Student: A glutamate on one of the target's helices sits in the middle of this site. The target is an archaeal LysR family transcriptional regulator: MKLKPKFKLWLEMDGKPIIGEGKADLLMEIYETGSLSAAARNLNISYRHAHEMVSELNERCGMEIIATEVGGASGGGTRLTKKGRKLVESYLAMKDGLENWLESQTI

The binder is a nanobody, numbered sequentially, that starts as: QVQLVESGGGLVQAEGSLRLSCLVSGDVGRFANLGWYRQAPGKQREFVARIIGDLYRNYADSVRGRFTISKDNSKKTLYLQMGSLQPEDTAVYYCRLKQSTEYWGQGTQVTVSS

Here is the predicted structure of the unmutated complex.
């Protein structure tokens, strides 16, 4: 029997969870699509849930990780700020490091 | 389809410098993980440096302060500037791309003589 270890990773600030796999996926979809509604559809979650995730993230970070532009005839948009892109990149870096370390382990 | 081709390896004296290049053919995602790894004879492949997206860079402790990773998106090229080289830096250096799929180059030999 061969067991393959797995992990769940989230980053915290001041004891509060900030970003795990779900929020990282949402931020990457927002970056790719420029739209919170499109990102939600691509991840098969409701727009309300995606909106709650974004609002919680901005609130807990105390800064704008995601920015929303109010739409006119062409609609609004959603984008990651520079700090939002850095947050995603940091999460992905930590995940990669842990994956590489786990691949070198034997159980 | 993505291919990675390393170049710039060679023989250099201790305390010398060398710059490695990795030409990436194909599409590279905005949050792609580009990195350098190395393998010395008889040892496991080890992490050297990575750049994720445009803003995040990280280095192994053994090279921090001596090596600099960078990229030029217009040339689709990843770089590793290696300074203050020591004999223990001798290895085959590999370029790696991780996005949805992982890709490795064939490697380029770096040999540091005393």
């Amino acid at each position: 029997m061969k067991l393959k270890p797995k992990f769940k990773l989230w980053l915290e600030m001041d004891g509060k969870p900030i970003i795990g796999e779900g929020k990282a996926d949402l931020l990457m979809e927002i970056y790719e699509t420029g739209s919170l509604s499109a990102a939600a559809r691509n991840l098969n979650i409701s727009y309300r849930h995606a909106h709650e995730m974004v609002s919680e993230l901005n609130e807990r970070c105390g800064m704008e990780i995601i920015a929303t532009e109010v739409g006119g005839a062409s609609g609004g948009g959603t984008r990651l700020t520079k700090k939002g892109r850095k947050l995603v990149e940091s999460y992905l870096a930590m995940k990669d490091g842990l994956e590489n370390w786990l691949e070198s382990q034997t159980i | 389809q993505v291919q990675l081709v390393e170049s710039g390896g060679g023989l250099v004296q201790a305390e010398g410098s060398l710059r490695l290049s990795c030409l990436v053919s194909g599409d590279v995602g905005r949050f792609a993980n580009l990195g350098w790894y190395r393998q010395a004879p008889g040892k496991q492949r080890e992490f050297v440096a990575r750049i994720i997206g445009d803003l995040y860079r990280n280095y192994a402790d053994s090279v921090r302060g001596r090596f600099t990773i960078s990229k030029d998106n217009s040339k689709k090229t990843l770089y590793l500037q290696m300074g203050s080289l020591q004999p223990e830096d001798t290895a085959v250096y590999y370029c790696r791309l991780k996005q949805s799929t992982e890709y490795w180059g064939q490697g380029t030999q770096v040999t540091v003589s005393s």

How do they meet?

Tutor: That glutamate, E89, hydrogen-bonds to the backbone of the binder's CDR2. In CDR1, the binder's F31 lies against the target's M28, Y31, V88, E89 and L92. The binder's N33, R50 and R96 gather around the target's D96. All structures and outcomes here come from computation, not experiment. Each trial alters the best design so far, which we call the reference.

Student: True or false: I52L, in CDR2, weakens predicted binding.

Tutor: False; it barely shifts, and the reference stays. Isoleucine rests on the target's E89, L92 and A93. Leucine finds no lasting contact, but the binder docks differently, which may compensate.

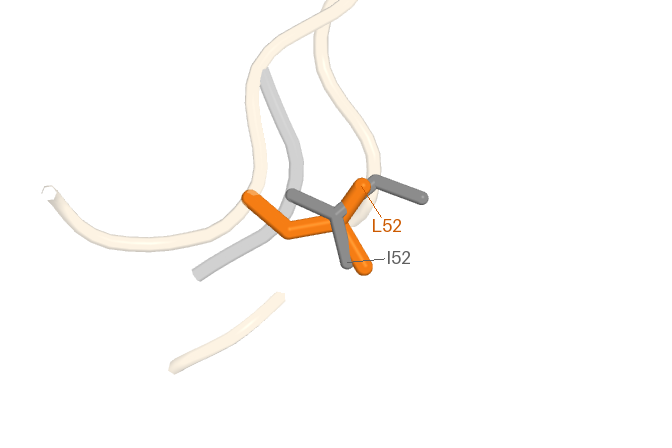
I52L, with no target residue near enough to draw; close-ups show old side chains gray, new ones orange and target residues blue. Only one of the repeated predictions is pictured each time, with dashes for its possible hydrogen bonds; some don't hold up in repeat predictions, and the text doesn't count them.

Student: Is the binder predicted to be worse after R50T with I52Y?

Tutor: No, about the same, so neither is kept. Threonine gives up the salt bridge to the target's D96. In another pose, tyrosine meets the target's L92 and K95 and hydrogen-bonds to E99, perhaps offsetting that.

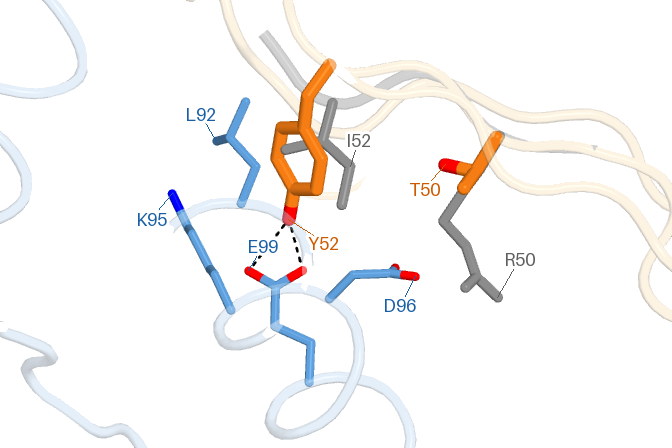
R50T and I52Y with target L92, K95, D96 and E99.

Student: Quick check on V28I, F31M and L55G: gain, loss or wash?

Tutor: A predicted gain, and all three enter the reference. Flexible methionine keeps phenylalanine's partners and adds the target's R85. Glycine sheds leucine's contacts along the target's helix, while position 28 has no steady partner either way. The binder's R30 now engages the target's Y31 backbone and E32. The loops may settle better, but no single replacement can take the credit.

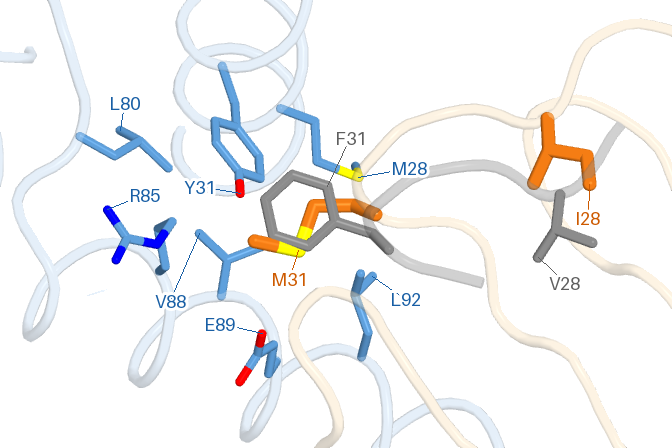
F31M and V28I, with target M28, Y31, R85, V88, E89 and L92.

Student: Tell me if R30L, M31E and I52Y compromise binding.

Tutor: Yes, severely, in the prediction. No reliable pose emerges. Putting a charge where methionine meets greasy target side chains, close to acidic E89, is one plausible cause.

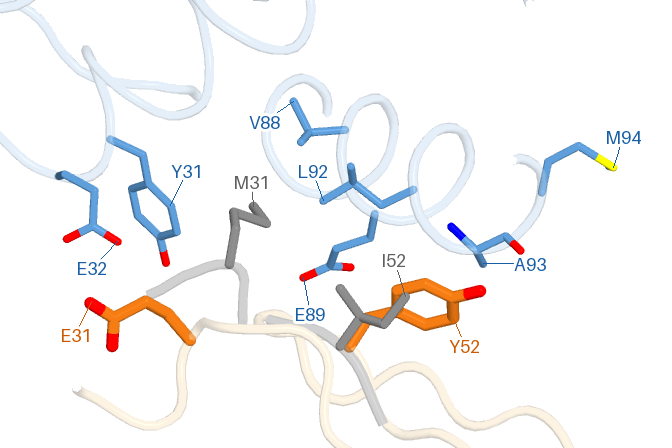
M31E and I52Y on the reference pose, with target Y31, V88, E89 and L92.

Student: Your verdict on G53D in CDR2: help, hindrance or neither?

Tutor: A large predicted hindrance. Glycine only grazes the target's E89. Aspartate hydrogen-bonds to the target's Y31, but the binder shifts and its M31 leaves the target's M28, Y31 and R85. The new bond seems to cost more than it brings.

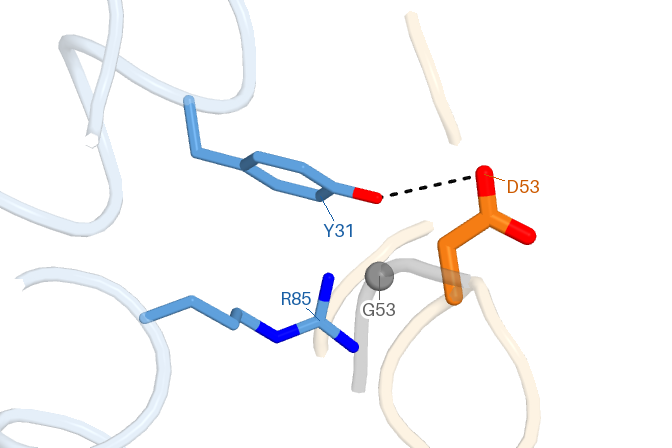
G53D with target Y31 and R85.

Student: Do G53E and Y56F damage the interface?

Tutor: Yes, predicted binding suffers badly, with no trustworthy pose. Y56 loses the hydroxyl from a ring that lay along the target's K86, E89, S90 and A93. Replacing G53 already hurt alone, so phenylalanine need not be to blame.

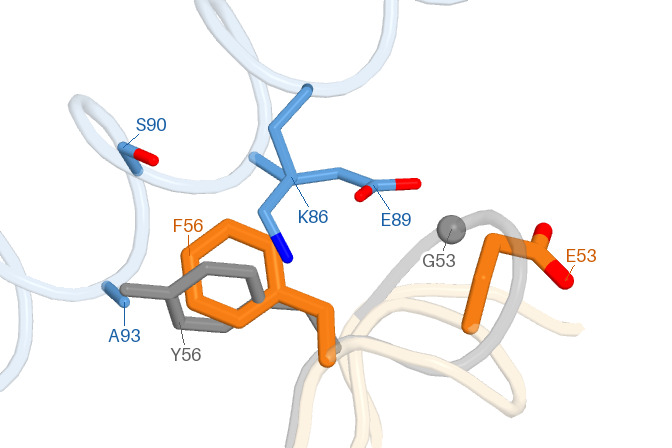
Y56F and G53E on the reference pose, with target K86, E89, S90 and A93.

Student: True or false: I52Y alone makes a weaker binder.

Tutor: True, it is predicted to be far weaker, and no pose is dependable. The ring probably cannot fit isoleucine's spot against the target's E89, L92 and A93. Its earlier tolerance came with R50T, the starting sequence and another pose.

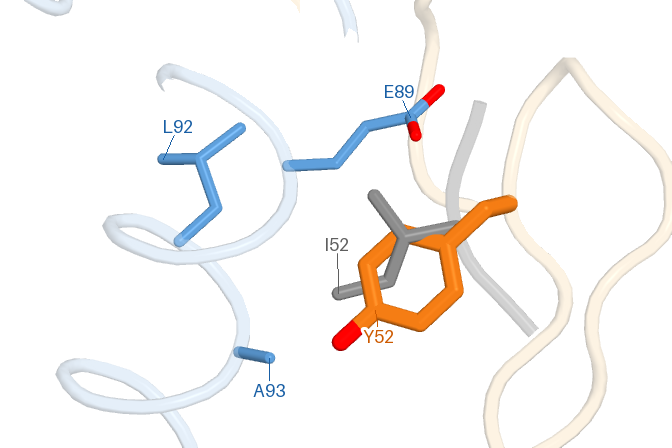
I52Y with target E89, L92 and A93.

Student: Is binding worse after S100K, in CDR3?

Tutor: No, it is predicted to improve, and this becomes the reference. Serine has no steady partner, whereas lysine just reaches the target's E29. The contact is faint, but opposite charges may attract across the gap.

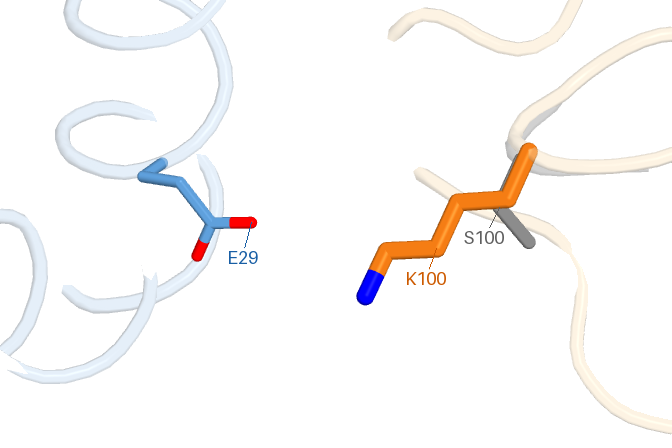
S100K with target E29.

Student: G29S, in CDR1: gain, loss or wash?

Tutor: A large predicted loss. Glycine brushes the target's E32, and serine holds no contact. That hardly explains it; perhaps the loop needs glycine's backbone freedom.

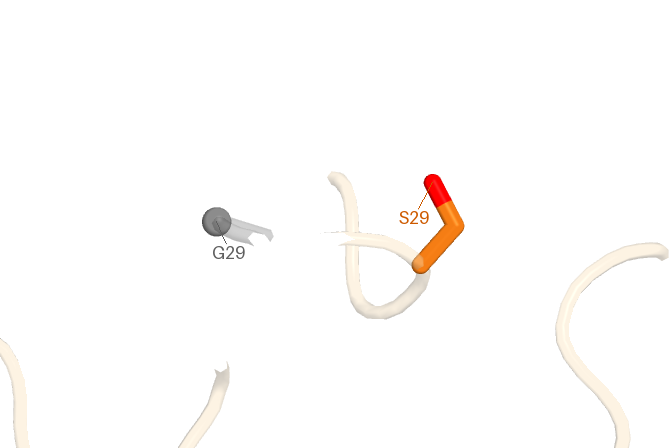
G29S, with no target residue near enough to draw.

Student: Tell me if reverting with M31F and G55L compromises binding.

Tutor: Yes, predicted binding falls sharply. Leucine regains the target's K82, R85, K86 and E89, but phenylalanine trades R85 for L92, and the binder's R30 lets go of the target's E32 and Y31 backbone. Since I28 remains, the earlier gain probably owes much to M31, G55 or both.

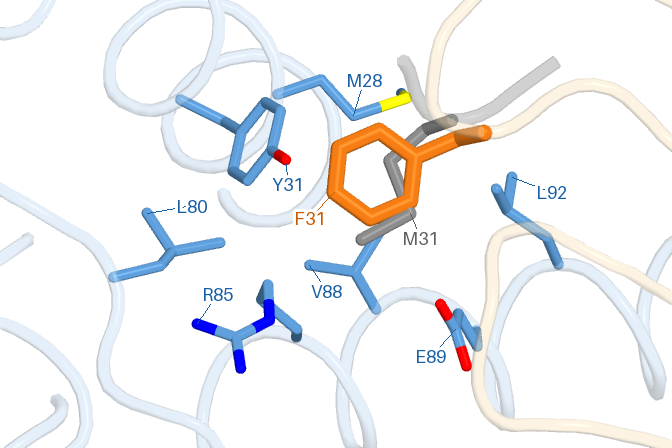
M31F with target M28, Y31, R85, V88, E89 and L92.

Student: And D54N, in CDR2: help, hindrance or neither?

Tutor: A major predicted hindrance. Asparagine keeps the backbone bond to the target's E89 but loses the salt bridge to R85 and the hydrogen bond to Y31. Those apparently outweigh any repulsion between aspartate and E89.

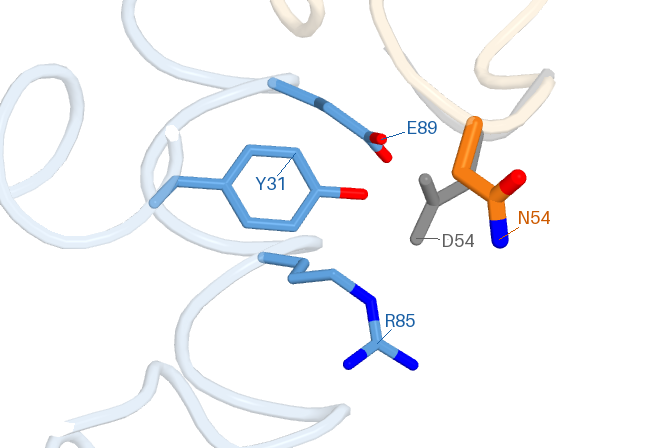
D54N with target Y31, R85 and E89.

Student: Do R30K and N33R harm the interface?

Tutor: No, binding is expected to hold, though the reference stays. Lysine preserves arginine's contacts with the target's Y31 and E32. R33 swaps a hydrogen bond to the target's D96 for salt bridges to D96 and E99, but nearby positive K95 may cancel the benefit.

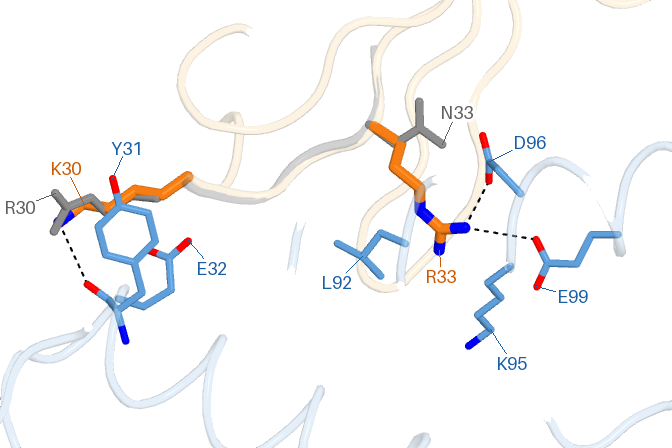
R30K and N33R with target Y31, E32, K95, D96 and E99.

Student: True or false: R50Y weakens binding.

Tutor: True, and greatly, by prediction. Arginine lies against the target's A93 and pairs with D96; neutral tyrosine scarcely reaches either. The binder's Y56 also slips off the target's K86 and S90. In this pose, the charge pair seems important.

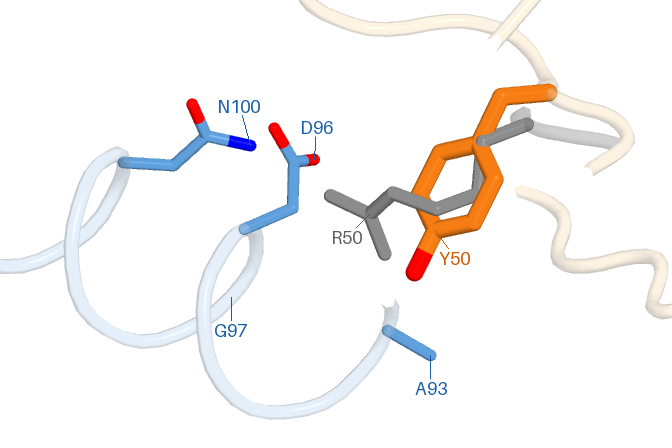
R50Y with target A93, D96, G97 and N100.

Student: Is the binder worse after I52L, D54E and Y56E?

Tutor: Yes, it is modelled as much worse. E54 still pairs with the target's R85, but L52 loses L92, and E56 exchanges the ring's broad packing for a hydrogen bond to the target's S90. The binder shifts, and its R30 loses the target's E32. Extra negative charge near E89 may contribute.

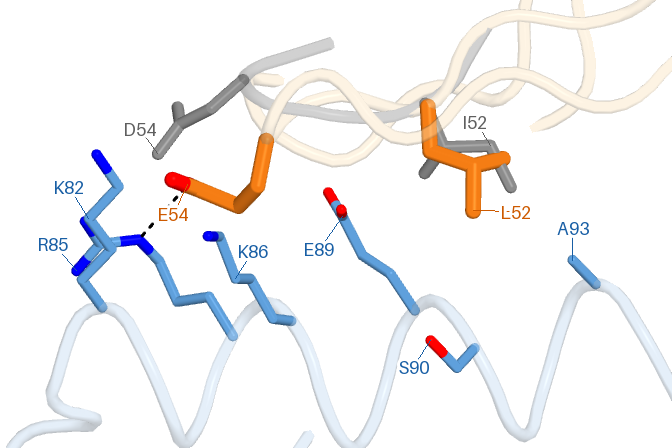
D54E and I52L with target R85, K86, E89 and A93.

Student: M31V, G55Y and Y56R: gain, loss or wash?

Tutor: A heavy predicted loss, without a credible pose. Valine lacks methionine's reach, position 55 gains bulk, and position 56 loses its ring. Any of these could be responsible.

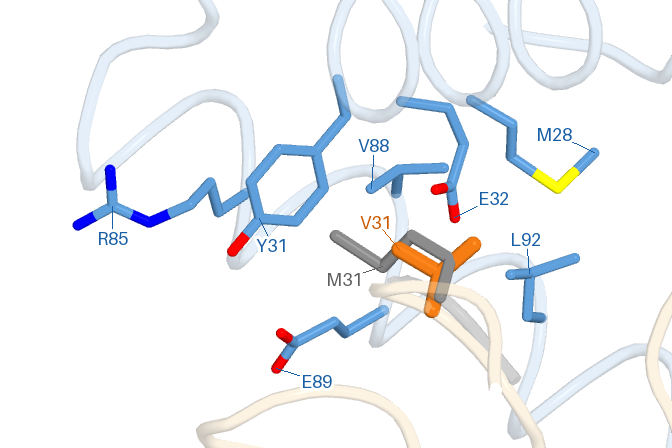
M31V with target M28, Y31, R85, V88 and E89.

Student: Tell me if R50K, G53F and G55I compromise binding.

Tutor: Yes, the prediction is far poorer. Lysine retains the salt bridge to the target's D96. In a different pose, F53 touches the target's M28, and I55 its Y31, R85 and V88. Filling both glycine positions may prevent the earlier fit.

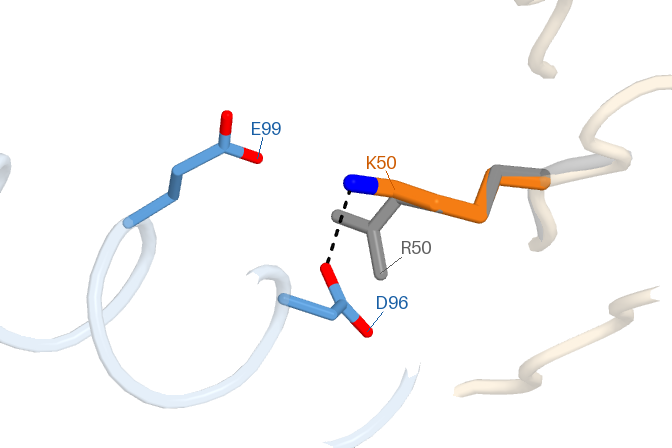
R50K with target D96 and E99.

Student: What about R57I in CDR2 with T101G in CDR3: help, hindrance or neither?

Tutor: A predicted help, and both join the reference. Neither position has steady target contact, before or after, yet the binder's K100 now forms a salt bridge with the target's E29. A neighbouring glycine might free it to reach, though the replacements are not tested separately.

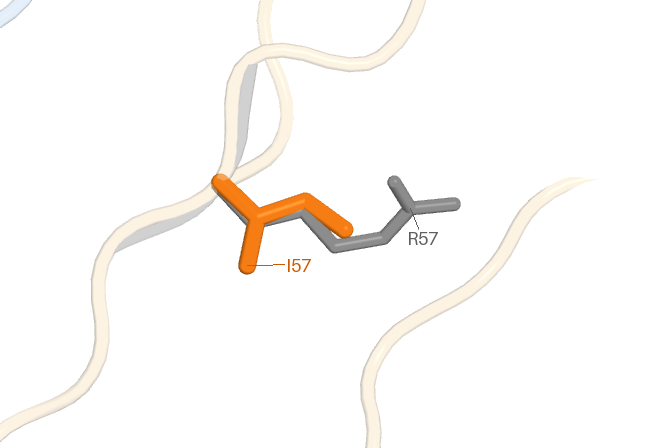
R57I, with no target residue near enough to draw.

Student: Do M31Y and Y56R damage the interface?

Tutor: Yes, modelled binding drops steeply, and no convincing pose forms. Tyrosine may crowd methionine's place by the target's M28, Y31 and V88, while arginine brings positive charge near its K86. Their effects cannot be separated.

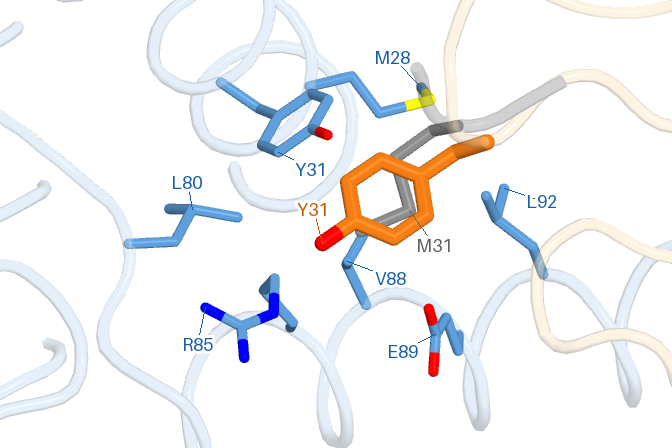
M31Y with target M28, Y31, R85, V88 and E89.

Student: Which design comes out best overall?

Tutor: The one carrying V28I, F31M, L55G, R57I, S100K and T101G, predicted to bind far better than the start, with a confidently modelled interface: QVQLVESGGGLVQAEGSLRLSCLVSGDIGRMANLGWYRQAPGKQREFVARIIGDGYINYADSVRGRFTISKDNSKKTLYLQMGSLQPEDTAVYYCRLKQKGEYWGQGTQVTVSS

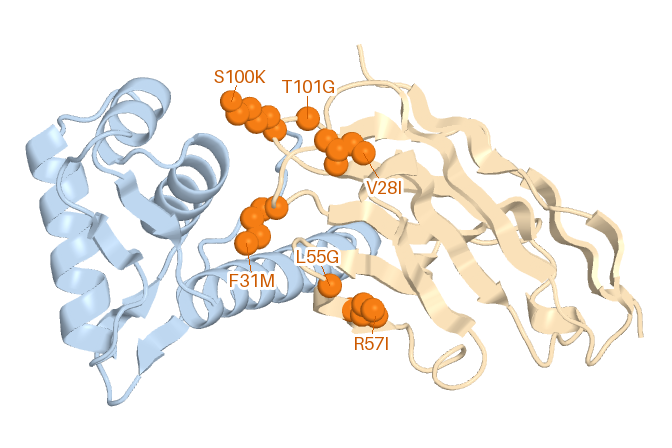
The final complex, target pale blue and binder pale orange, with side chains that differ from the start as orange spheres.

Student: So what does this target want?

Tutor: The predictions favor flexible, nonpolar M31 against the target's M28, Y31 and V88, compact I52 against its L92 and A93, and, less certainly, aromatic Y56 along that helix. They favor matched charges: the binder's D54 for the target's R85, its R50 and R96 for D96, and its K100 for E29. The binder's N33 and framework Y37 add hydrogen bonds to D96, and either arginine or lysine at its position 30 suits the target's Y31 and E32.

They also favor glycine at binder positions 29 and 53, and probably 55. In this pose, avoid rings at 50 and 52, neutralizing 54, and adding contacts that pull CDR1 away from the target.